Substitutions in a minibinder against an Archangium carrier domain

The surface covered by this binder lies on a carrier domain-containing protein from Archangium. It runs along a helix bearing both hydrophobic and charged side chains, across an acidic loop and onto a neighbouring helical segment. The binder is a 70-residue helical miniprotein that meets this surface with its first two helices.

Target sequence: MSARSTEDIQRWLVERVAGFLELTPTDIDVRAPFQHYGLDSMEQLRVIGELETWLQRELDETLLRQYPTIESVAAFLSKAA

Starting binder sequence: SELSEEEAAIYRVLYRALRRAARRDPGGEELREVYEEYRPRLSENGSPVLLEAFEEAYEFLRAEELRRAQ

Predicted starting complex, target first:
Amino acid sequence: MSARSTEDIQRWLVERVAGFLELTPTDIDVRAPFQHYGLDSMEQLRVIGELETWLQRELDETLLRQYPTIESVAAFLSKAA
Amino acid sequence: SELSEEEAAIYRVLYRALRRAARRDPGGEELREVYEEYRPRLSENGSPVLLEAFEEAYEFLRAEELRRAQ
């Protein structure tokens, strides 16, 4: 499968996280930890499951704990293609 | 009752976590640790259908591990 760029993955994650939190995308700081926004473990699993569908990849359930910001996880996912 | 597409995505991630834990630790300790980490969240914030599926997956894997331990 073709890889998604870091920028594409960041944009996708910004939209999803903003949606879960009922914020606008401009309220999301990609450098802030997911804990900053109060993204709970169920929301994290939902994000991981949606990422799996979008990227067509299996992802570890601890992914967002290992890469705790949108910036860091997007960088990881774009390189592991 | 059937899982929604969103619930199915969550279920896949959780089932893999349970299965990997069971394989790493045949004694079942890691399997139970994963179960105990997520069950309260599913009970509080998840759907009844997803919680039931998760509990069934756990019981299935626990039974397999107990059989192998004999």
């Amino acid at each position: 499968m073709s890889a998604r760029s870091t920028e594409d993955i960041q944009r996708w994650l910004v939209e999803r996280v903003a949606g879960f939190l009922e914020l606008t995308p401009t309220d999301i700081d990609v450098r802030a930890p997911f804990q900053h926004y109060g993204l709970d473990s169920m929301e994290q699993l939902r994000v991981i499951g949606e990422l799996e569908t979008w990227l067509q990849r299996e992802l570890d359930e601890t992914l967002l704990r290992q890469y705790p910001t949108i910036e860091s996880v997007a960088a990881f996912l774009s390189k592991a293609a | 009752s059937e899982l929604s597409e969103e619930e199915a995505a969550i279920y896949r991630v959780l089932y893999r976590a349970l299965r990997r834990a069971a394989r790493r630790d045949p004694g079942g300790e890691e399997l139970r640790e994963v179960y105990e980490e997520y069950r309260p969240r599913l009970s509080e914030n998840g759907s009844p259908v997803l919680l039931e599926a998760f509990e069934e997956a756990y019981e299935f894997l626990r039974a397999e591990e107990l059989r192998r331990a004999q």

All structures and effects on binding described here are computed, not measured, and may be mistaken. Each candidate is made from the running best, initially the starting design, and compared with it. Substitutions are always in the binder.

1. Q: What does I10E, in the binder's first helix, do? A: It is predicted to impair binding. I10 nestles against the target's M42, L45 and R46, whereas the glutamate variant has no reliably modelled bound position. A charge is probably costly to bury against this largely hydrophobic patch. The starting design remains the running best.

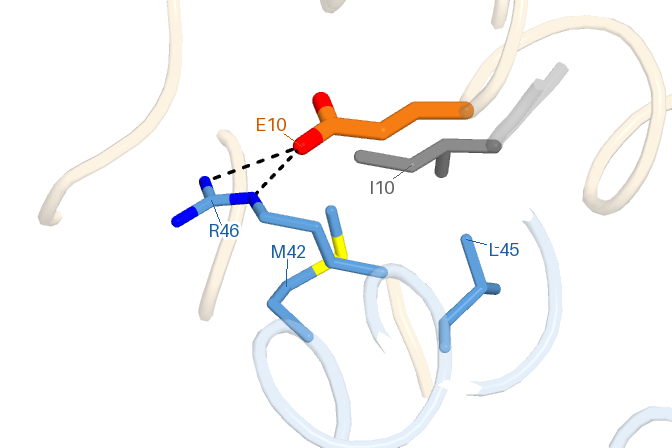
Close-up of I10E with target residues M42, L45 and R46, showing the old side chain in gray, the new one in orange and the target's residues in blue. Dashes in these pictures mark polar contacts in a single prediction; a bond that most other predictions lack is treated as absent in the text.

2. Q: How does L14V, a turn further along the same helix, fare? A: The candidate ranks lower. L14 rests against the target's L45, and with valine the binder cannot be placed with confidence. Valine is still hydrophobic, but its shorter reach and weaker preference for helices may both count against it. L14 stays.

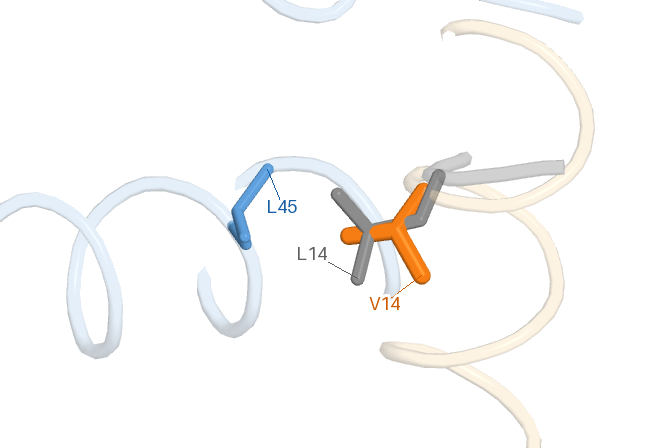
L14V beside the target's L45.

3. Q: What follows from Y38R in the second helix? A: Predicted affinity decreases. Y38 also lies against the target's L45, and the arginine variant yields no trustworthy complex. A flexible, charged side chain is plausibly a poorer cover for leucine than an aromatic ring. The substitution is dropped.

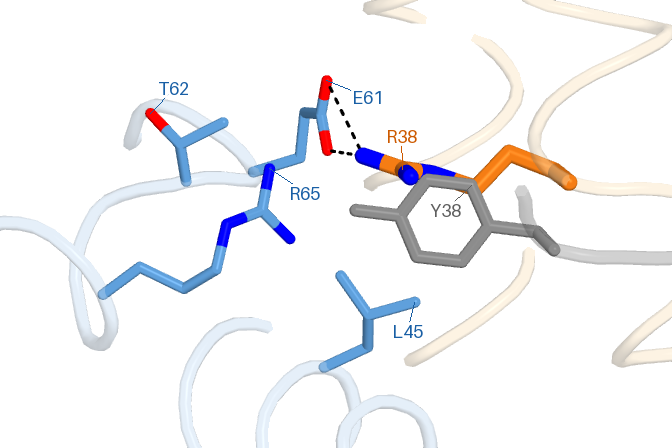
Y38R with the target's L45, E61, T62 and R65.

4. Q: What happens with E6P, near the start of the first helix? A: The modelled interface improves. E6 lies against the target's R46 and forms a salt bridge with it; proline keeps the contact but gives up the charge pairing. Elsewhere, the binder's R12 gains a hydrogen bond to the backbone of the target's G49. Proline is often tolerated in a helix's first turn, and its rigidity may help seat this one. E6P joins the running best.

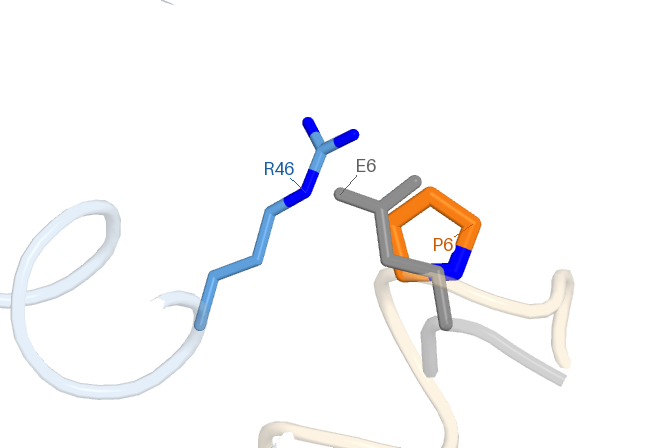
E6P next to the target's R46.

5. Q: How does A9R in the first helix compare? A: It ranks lower. Alanine and arginine both touch the target's G49, but with arginine the binder's P6 leaves the target's R46, and its R12 loses hydrogen bonds to the target's G49 backbone and T53. Glycine lets a helix approach closely, so a long side chain opposite it probably crowds the fit. A9 is retained.

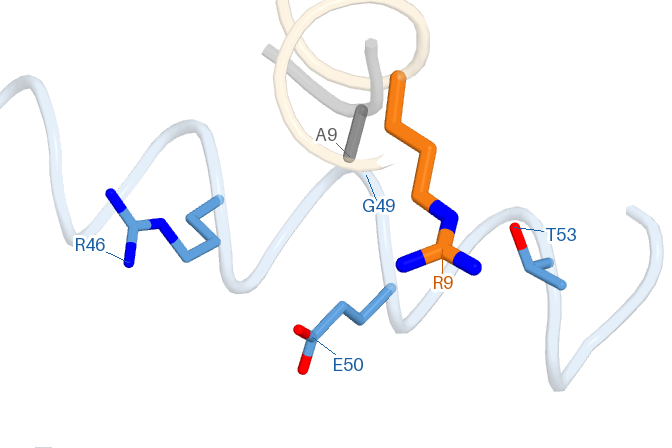
A9R among target residues R46, G49, E50 and T53.

6. Q: What is the effect of A17L, later in the first helix? A: The modelled interface deteriorates. Leucine keeps alanine's contact with the target's E61, and the binder's Y38 newly reaches the target's M42. However, binder residues P6 and I10 lose touch with the target's R46 and L45 respectively, and R20 loses its salt bridge to the target's D60. The extra bulk may shift the whole helix, and A17 stays.

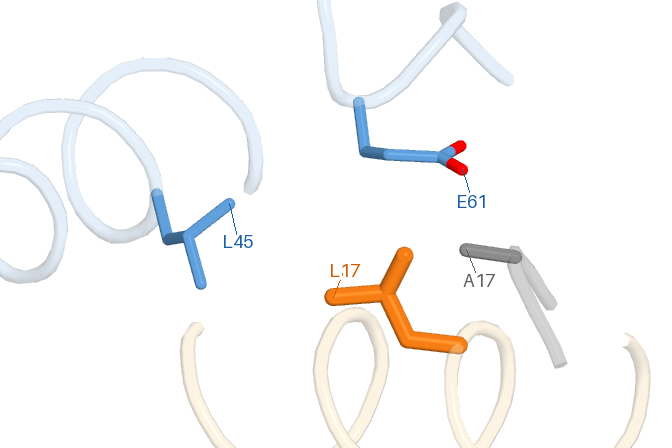
A17L with the target's L45 and E61.

7. Q: What does I10E do now that the binder carries P6? A: Predicted affinity decreases sharply. Isoleucine still sits against the target's M42, L45 and R46, and glutamate again leaves the bound arrangement uncertain. The likely penalty for putting a charge on that patch persists in this background, so the running best is unchanged.

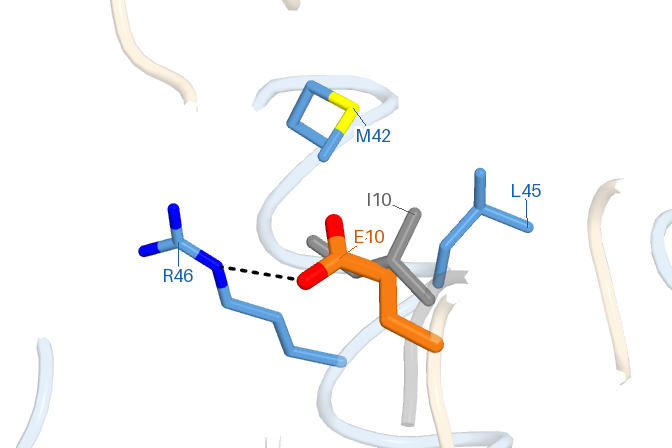
I10E facing the target's M42, L45 and R46.

8. Q: What comes of N45F in the second helix? A: It is predicted to improve binding. The small, polar asparagine only grazes the target's M42, while phenylalanine settles against it. Aromatic rings pair well with methionine's sulfur-containing side chain, and better coverage of M42 is the likely gain. F45 is carried forward with P6.

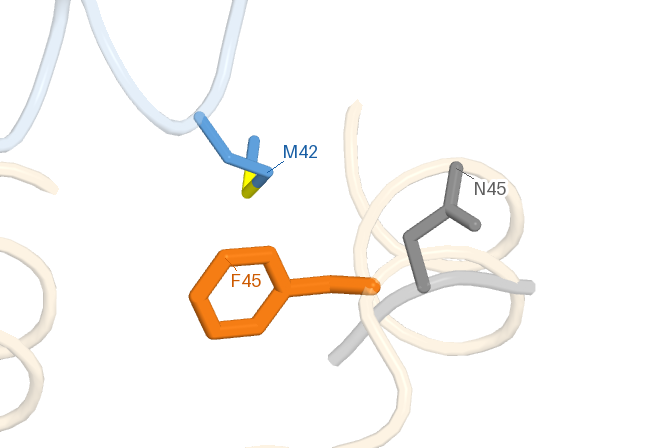
N45F alongside the target's M42.

9. Q: How does I10Y in the first helix turn out? A: This candidate ranks far lower. In place of isoleucine's fit against the target's M42, L45 and R46, there is no dependable model of the complex. Tyrosine's long ring and hydroxyl may not be accommodated in that space. I10 stays.

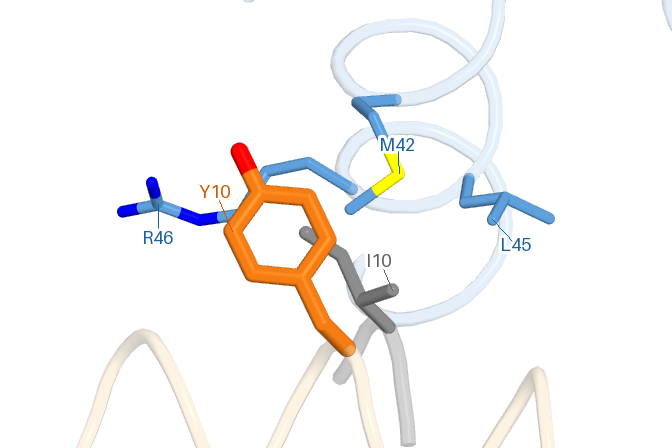
I10Y with target residues M42, L45 and R46.

10. Q: What does A9R do with F45 in place? A: It is predicted to impair binding severely. Arginine keeps the contact with the target's G49, reaches E50 and forms a hydrogen bond to T53. Yet the binder's R12 loses its own bond to T53, and P6 again parts from the target's R46. Arginine seems to gain its contacts at its neighbours' expense, and it is not kept.

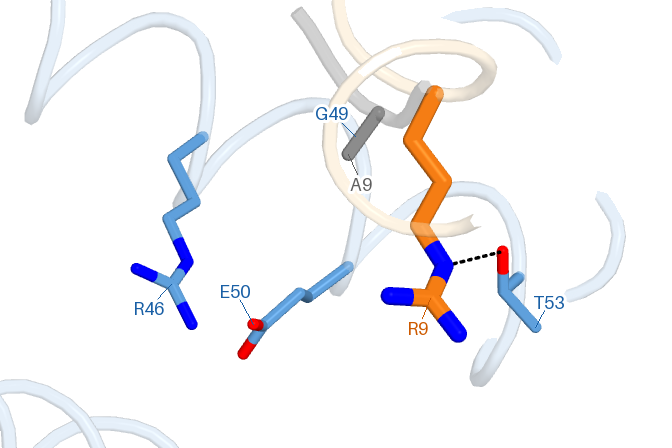
A9R opposite the target's R46, G49, E50 and T53.

11. Q: What happens when R16E and R20K in the first helix are combined with Y38G and F45L in the second? A: Predicted affinity decreases greatly, and no convincing bound position emerges. In the running best, R16 forms a salt bridge to the target's E52, lies along E58 and hydrogen-bonds to the L59 backbone, while R20 pairs with the target's D60 and E61. Y38 covers the target's M42 and L45, and F45 also covers M42. The candidate reverses a charge beside acidic residues and removes both aromatic rings. Either could hurt, but no single substitution can be blamed, and none is adopted.

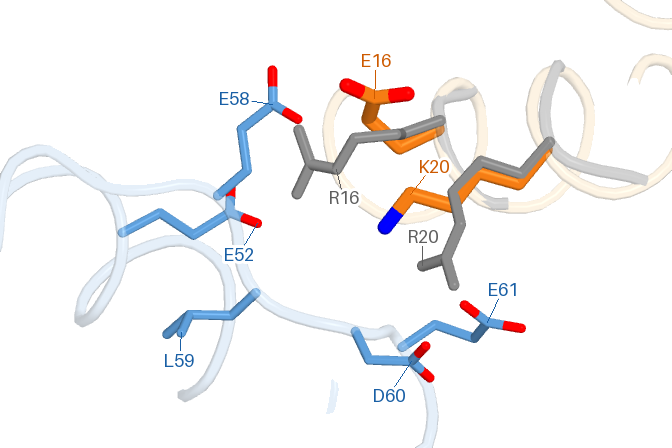
R16E and R20K, with the variant laid onto the earlier design's pose, near the target's E52, E58, L59, D60 and E61.

12. Q: Where does P6L, at the start of the first helix, leave the design? A: It ranks far lower. Leucine touches the target's R46 just as proline does, so the contacts do not explain the drop. Proline's constraint on the backbone may be what matters, which would also fit its advantage over glutamate. P6 remains.

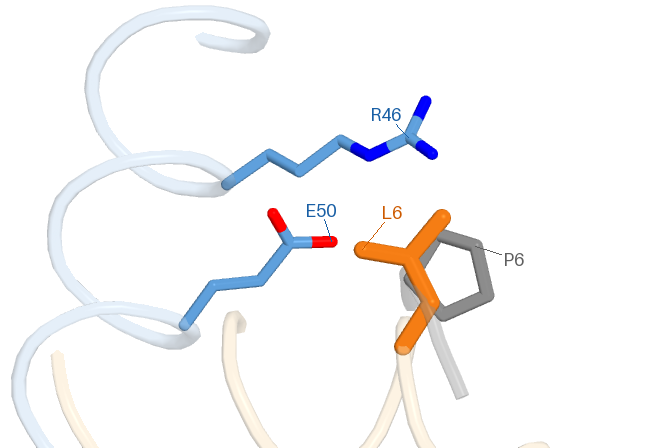
P6L with the target's R46 and E50.

13. Q: What results from E37F in the second helix? A: Predicted affinity increases. A salt bridge to the target's R65 gives way to a phenyl ring lying against that arginine. The binder's R12 also gains a salt bridge to the target's E52, while its R41 draws away from the target's M42. Arginine offers a flat, charged group and an aliphatic stem, both reasonable partners for a ring, and this may be worth more than the ion pair. F37 enters the running best.

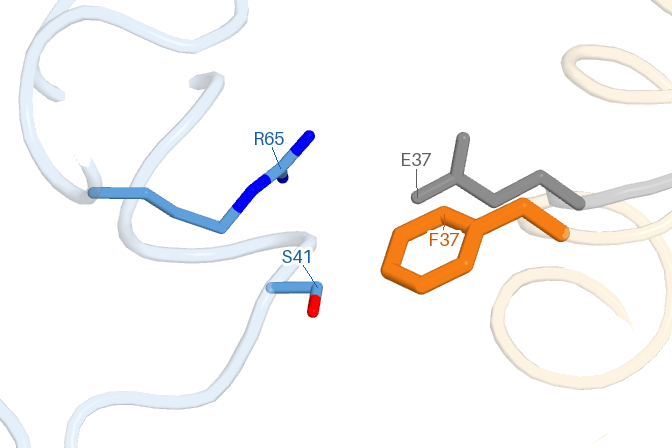
E37F near the target's S41 and R65.

14. Q: How does I10L in the first helix fare? A: The modelled interface deteriorates markedly. Leucine holds on to the target's L45 and R46 but misses M42. The binder's P6 also loses R46, and its R12 loses links to the target's G49 and E52. New contacts from binder residues R20, F37 and R41, to the target's D60, S41 and M42 respectively, do not compensate. Since leucine and isoleucine are isomers, shape appears to matter here beyond size and hydrophobicity. I10 is kept.

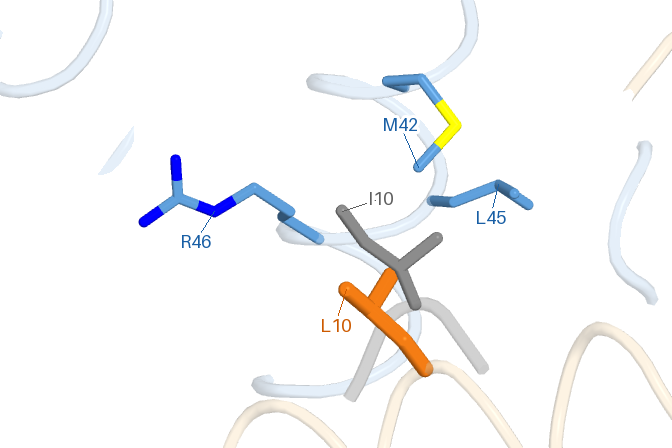
I10L beside target residues M42, L45 and R46.

15. Q: What does R41Q in the second helix do? A: Predicted affinity is essentially unchanged. Arginine only brushes the target's S41 and M42, whereas glutamine's amide makes a hydrogen bond to S41. Meanwhile the binder's R12 loses its salt bridge to the target's E52, so gain and loss may cancel. The running best keeps R41.

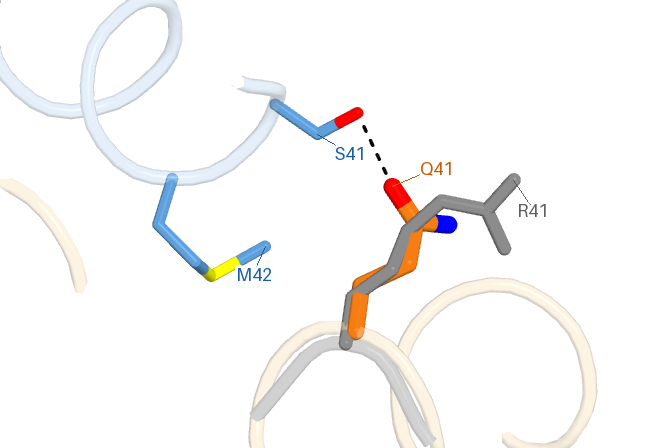
R41Q with the target's S41 and M42.

16. Q: What about R41Q, L42I and S43I in the second helix, together with E65Q in the third? A: The combination ranks higher. Q41 again hydrogen-bonds to the target's S41, and I42 takes over leucine's contact with the target's M42. Binder positions 43 and 65 make no lasting contact with the target before or after. The binder's F45 gains contact with the target's D40, while R12 and Y38 lose the target's E52 and M42 respectively. R41Q alone is neutral, which suggests that the others contribute, but their shares cannot be separated. All four are carried forward.

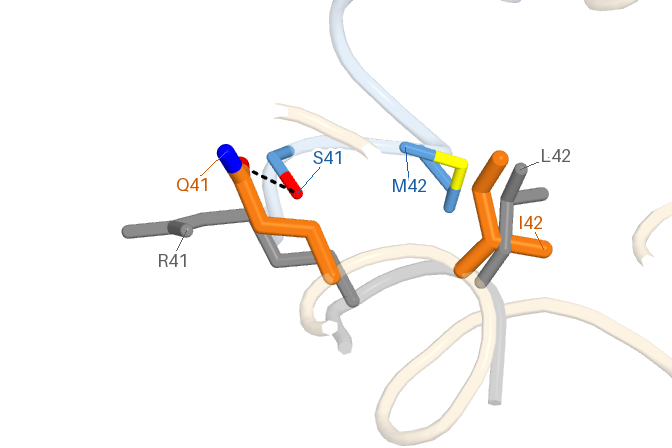
R41Q and L42I beside the target's S41 and M42.

17. Q: What is the effect of I42E in the second helix? A: It is predicted to impair binding. Glutamate still touches the target's M42, and the binder's Y38 regains contact there, but F45 loses the target's D40. A carboxylate is probably a poorer neighbour for methionine than a hydrocarbon side chain, especially with the acidic D40 nearby. I42 stays.

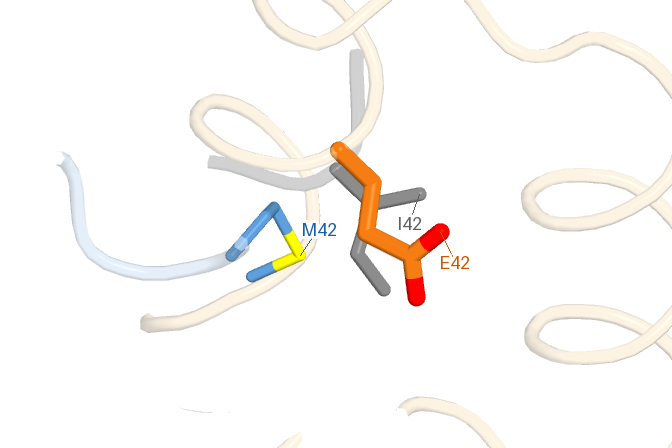
I42E next to the target's M42.

18. Q: How does R16Q in the first helix compare? A: The candidate ranks about level with the running best. Glutamine keeps the contact with the target's E58 but lacks arginine's salt bridge to E52 and hydrogen bond to the L59 backbone. Those polar links apparently add little net benefit, perhaps because water competes for them. The running best retains R16.

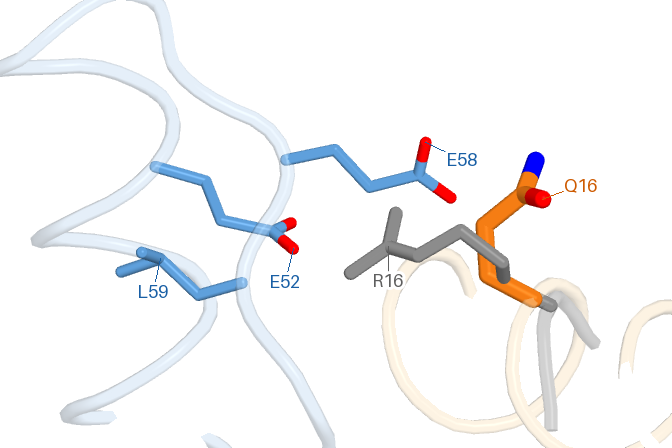
R16Q with target residues E52, E58 and L59.

19. Q: What does F45L in the second helix do on its own? A: The modelled interface deteriorates. Phenylalanine spans the target's D40 and M42, while leucine reaches only M42. The binder's Y38 and Q41 pick up contacts with M42 without making up the difference. As in the comparison with asparagine, the broad ring seems to cover this end of the site better. F45 is kept.

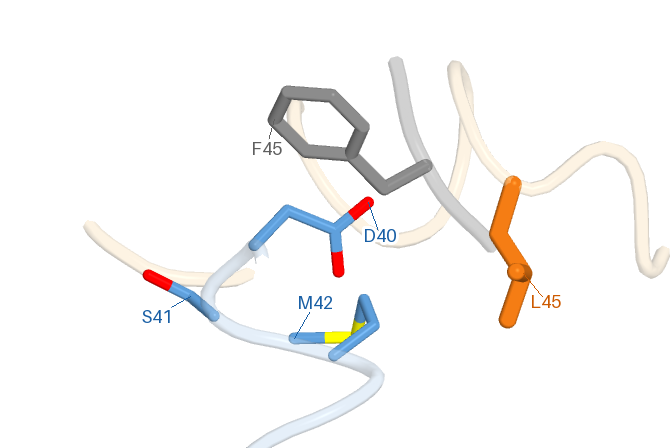
F45L with the target's D40, S41 and M42.

The best design overall is candidate 16, which carries E6P, E37F, R41Q, L42I, S43I, N45F and E65Q. It ranks far higher than the starting design, and its interface is predicted with confidence.

Final binder sequence: SELSEPEAAIYRVLYRALRRAARRDPGGEELREVYEFYRPQIIEFGSPVLLEAFEEAYEFLRAEQLRRAQ

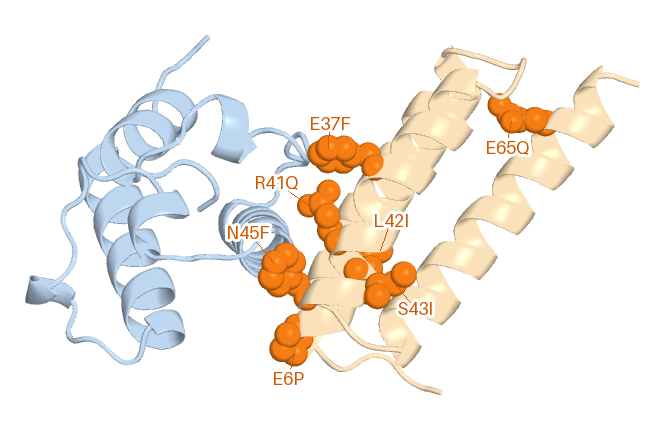
The whole final complex, with the target in pale blue, the binder in pale orange and the side chains that differ from the start as orange spheres.

For this target, the predictions favor a binder that closely covers M42 and L45 with hydrophobic side chains. On the binder's first helix, that means isoleucine at 10 and leucine at 14, with proline at 6 and small alanines at 9 and 17, opposite the target's G49 and E61. The binder's V13 touches the target's I48 and E61, though no alternative is tested. On the second helix, the preference is for aromatic rings: F37 against the target's R65, Y38 against its L45 and E61 with a hydrogen bond to R65, and F45 across its D40 and M42. A hydrophobic residue at binder position 42 completes the cover of that methionine.

Around this core, the binder's R12 and Q41 supply hydrogen bonds, and R16 and R20 face the acidic loop, although glutamine serves about as well at 16. Salt bridges are not always worth preserving, since the models prefer nonpolar side chains to them at 6 and 37. The predictions argue against glutamate at 10 or 42, arginine at 38, added bulk at 9 or 17, and smaller side chains at 14 or 45. Nor is a swap safe merely because it stays hydrophobic: leucine at either 6 or 10 greatly lowers predicted affinity.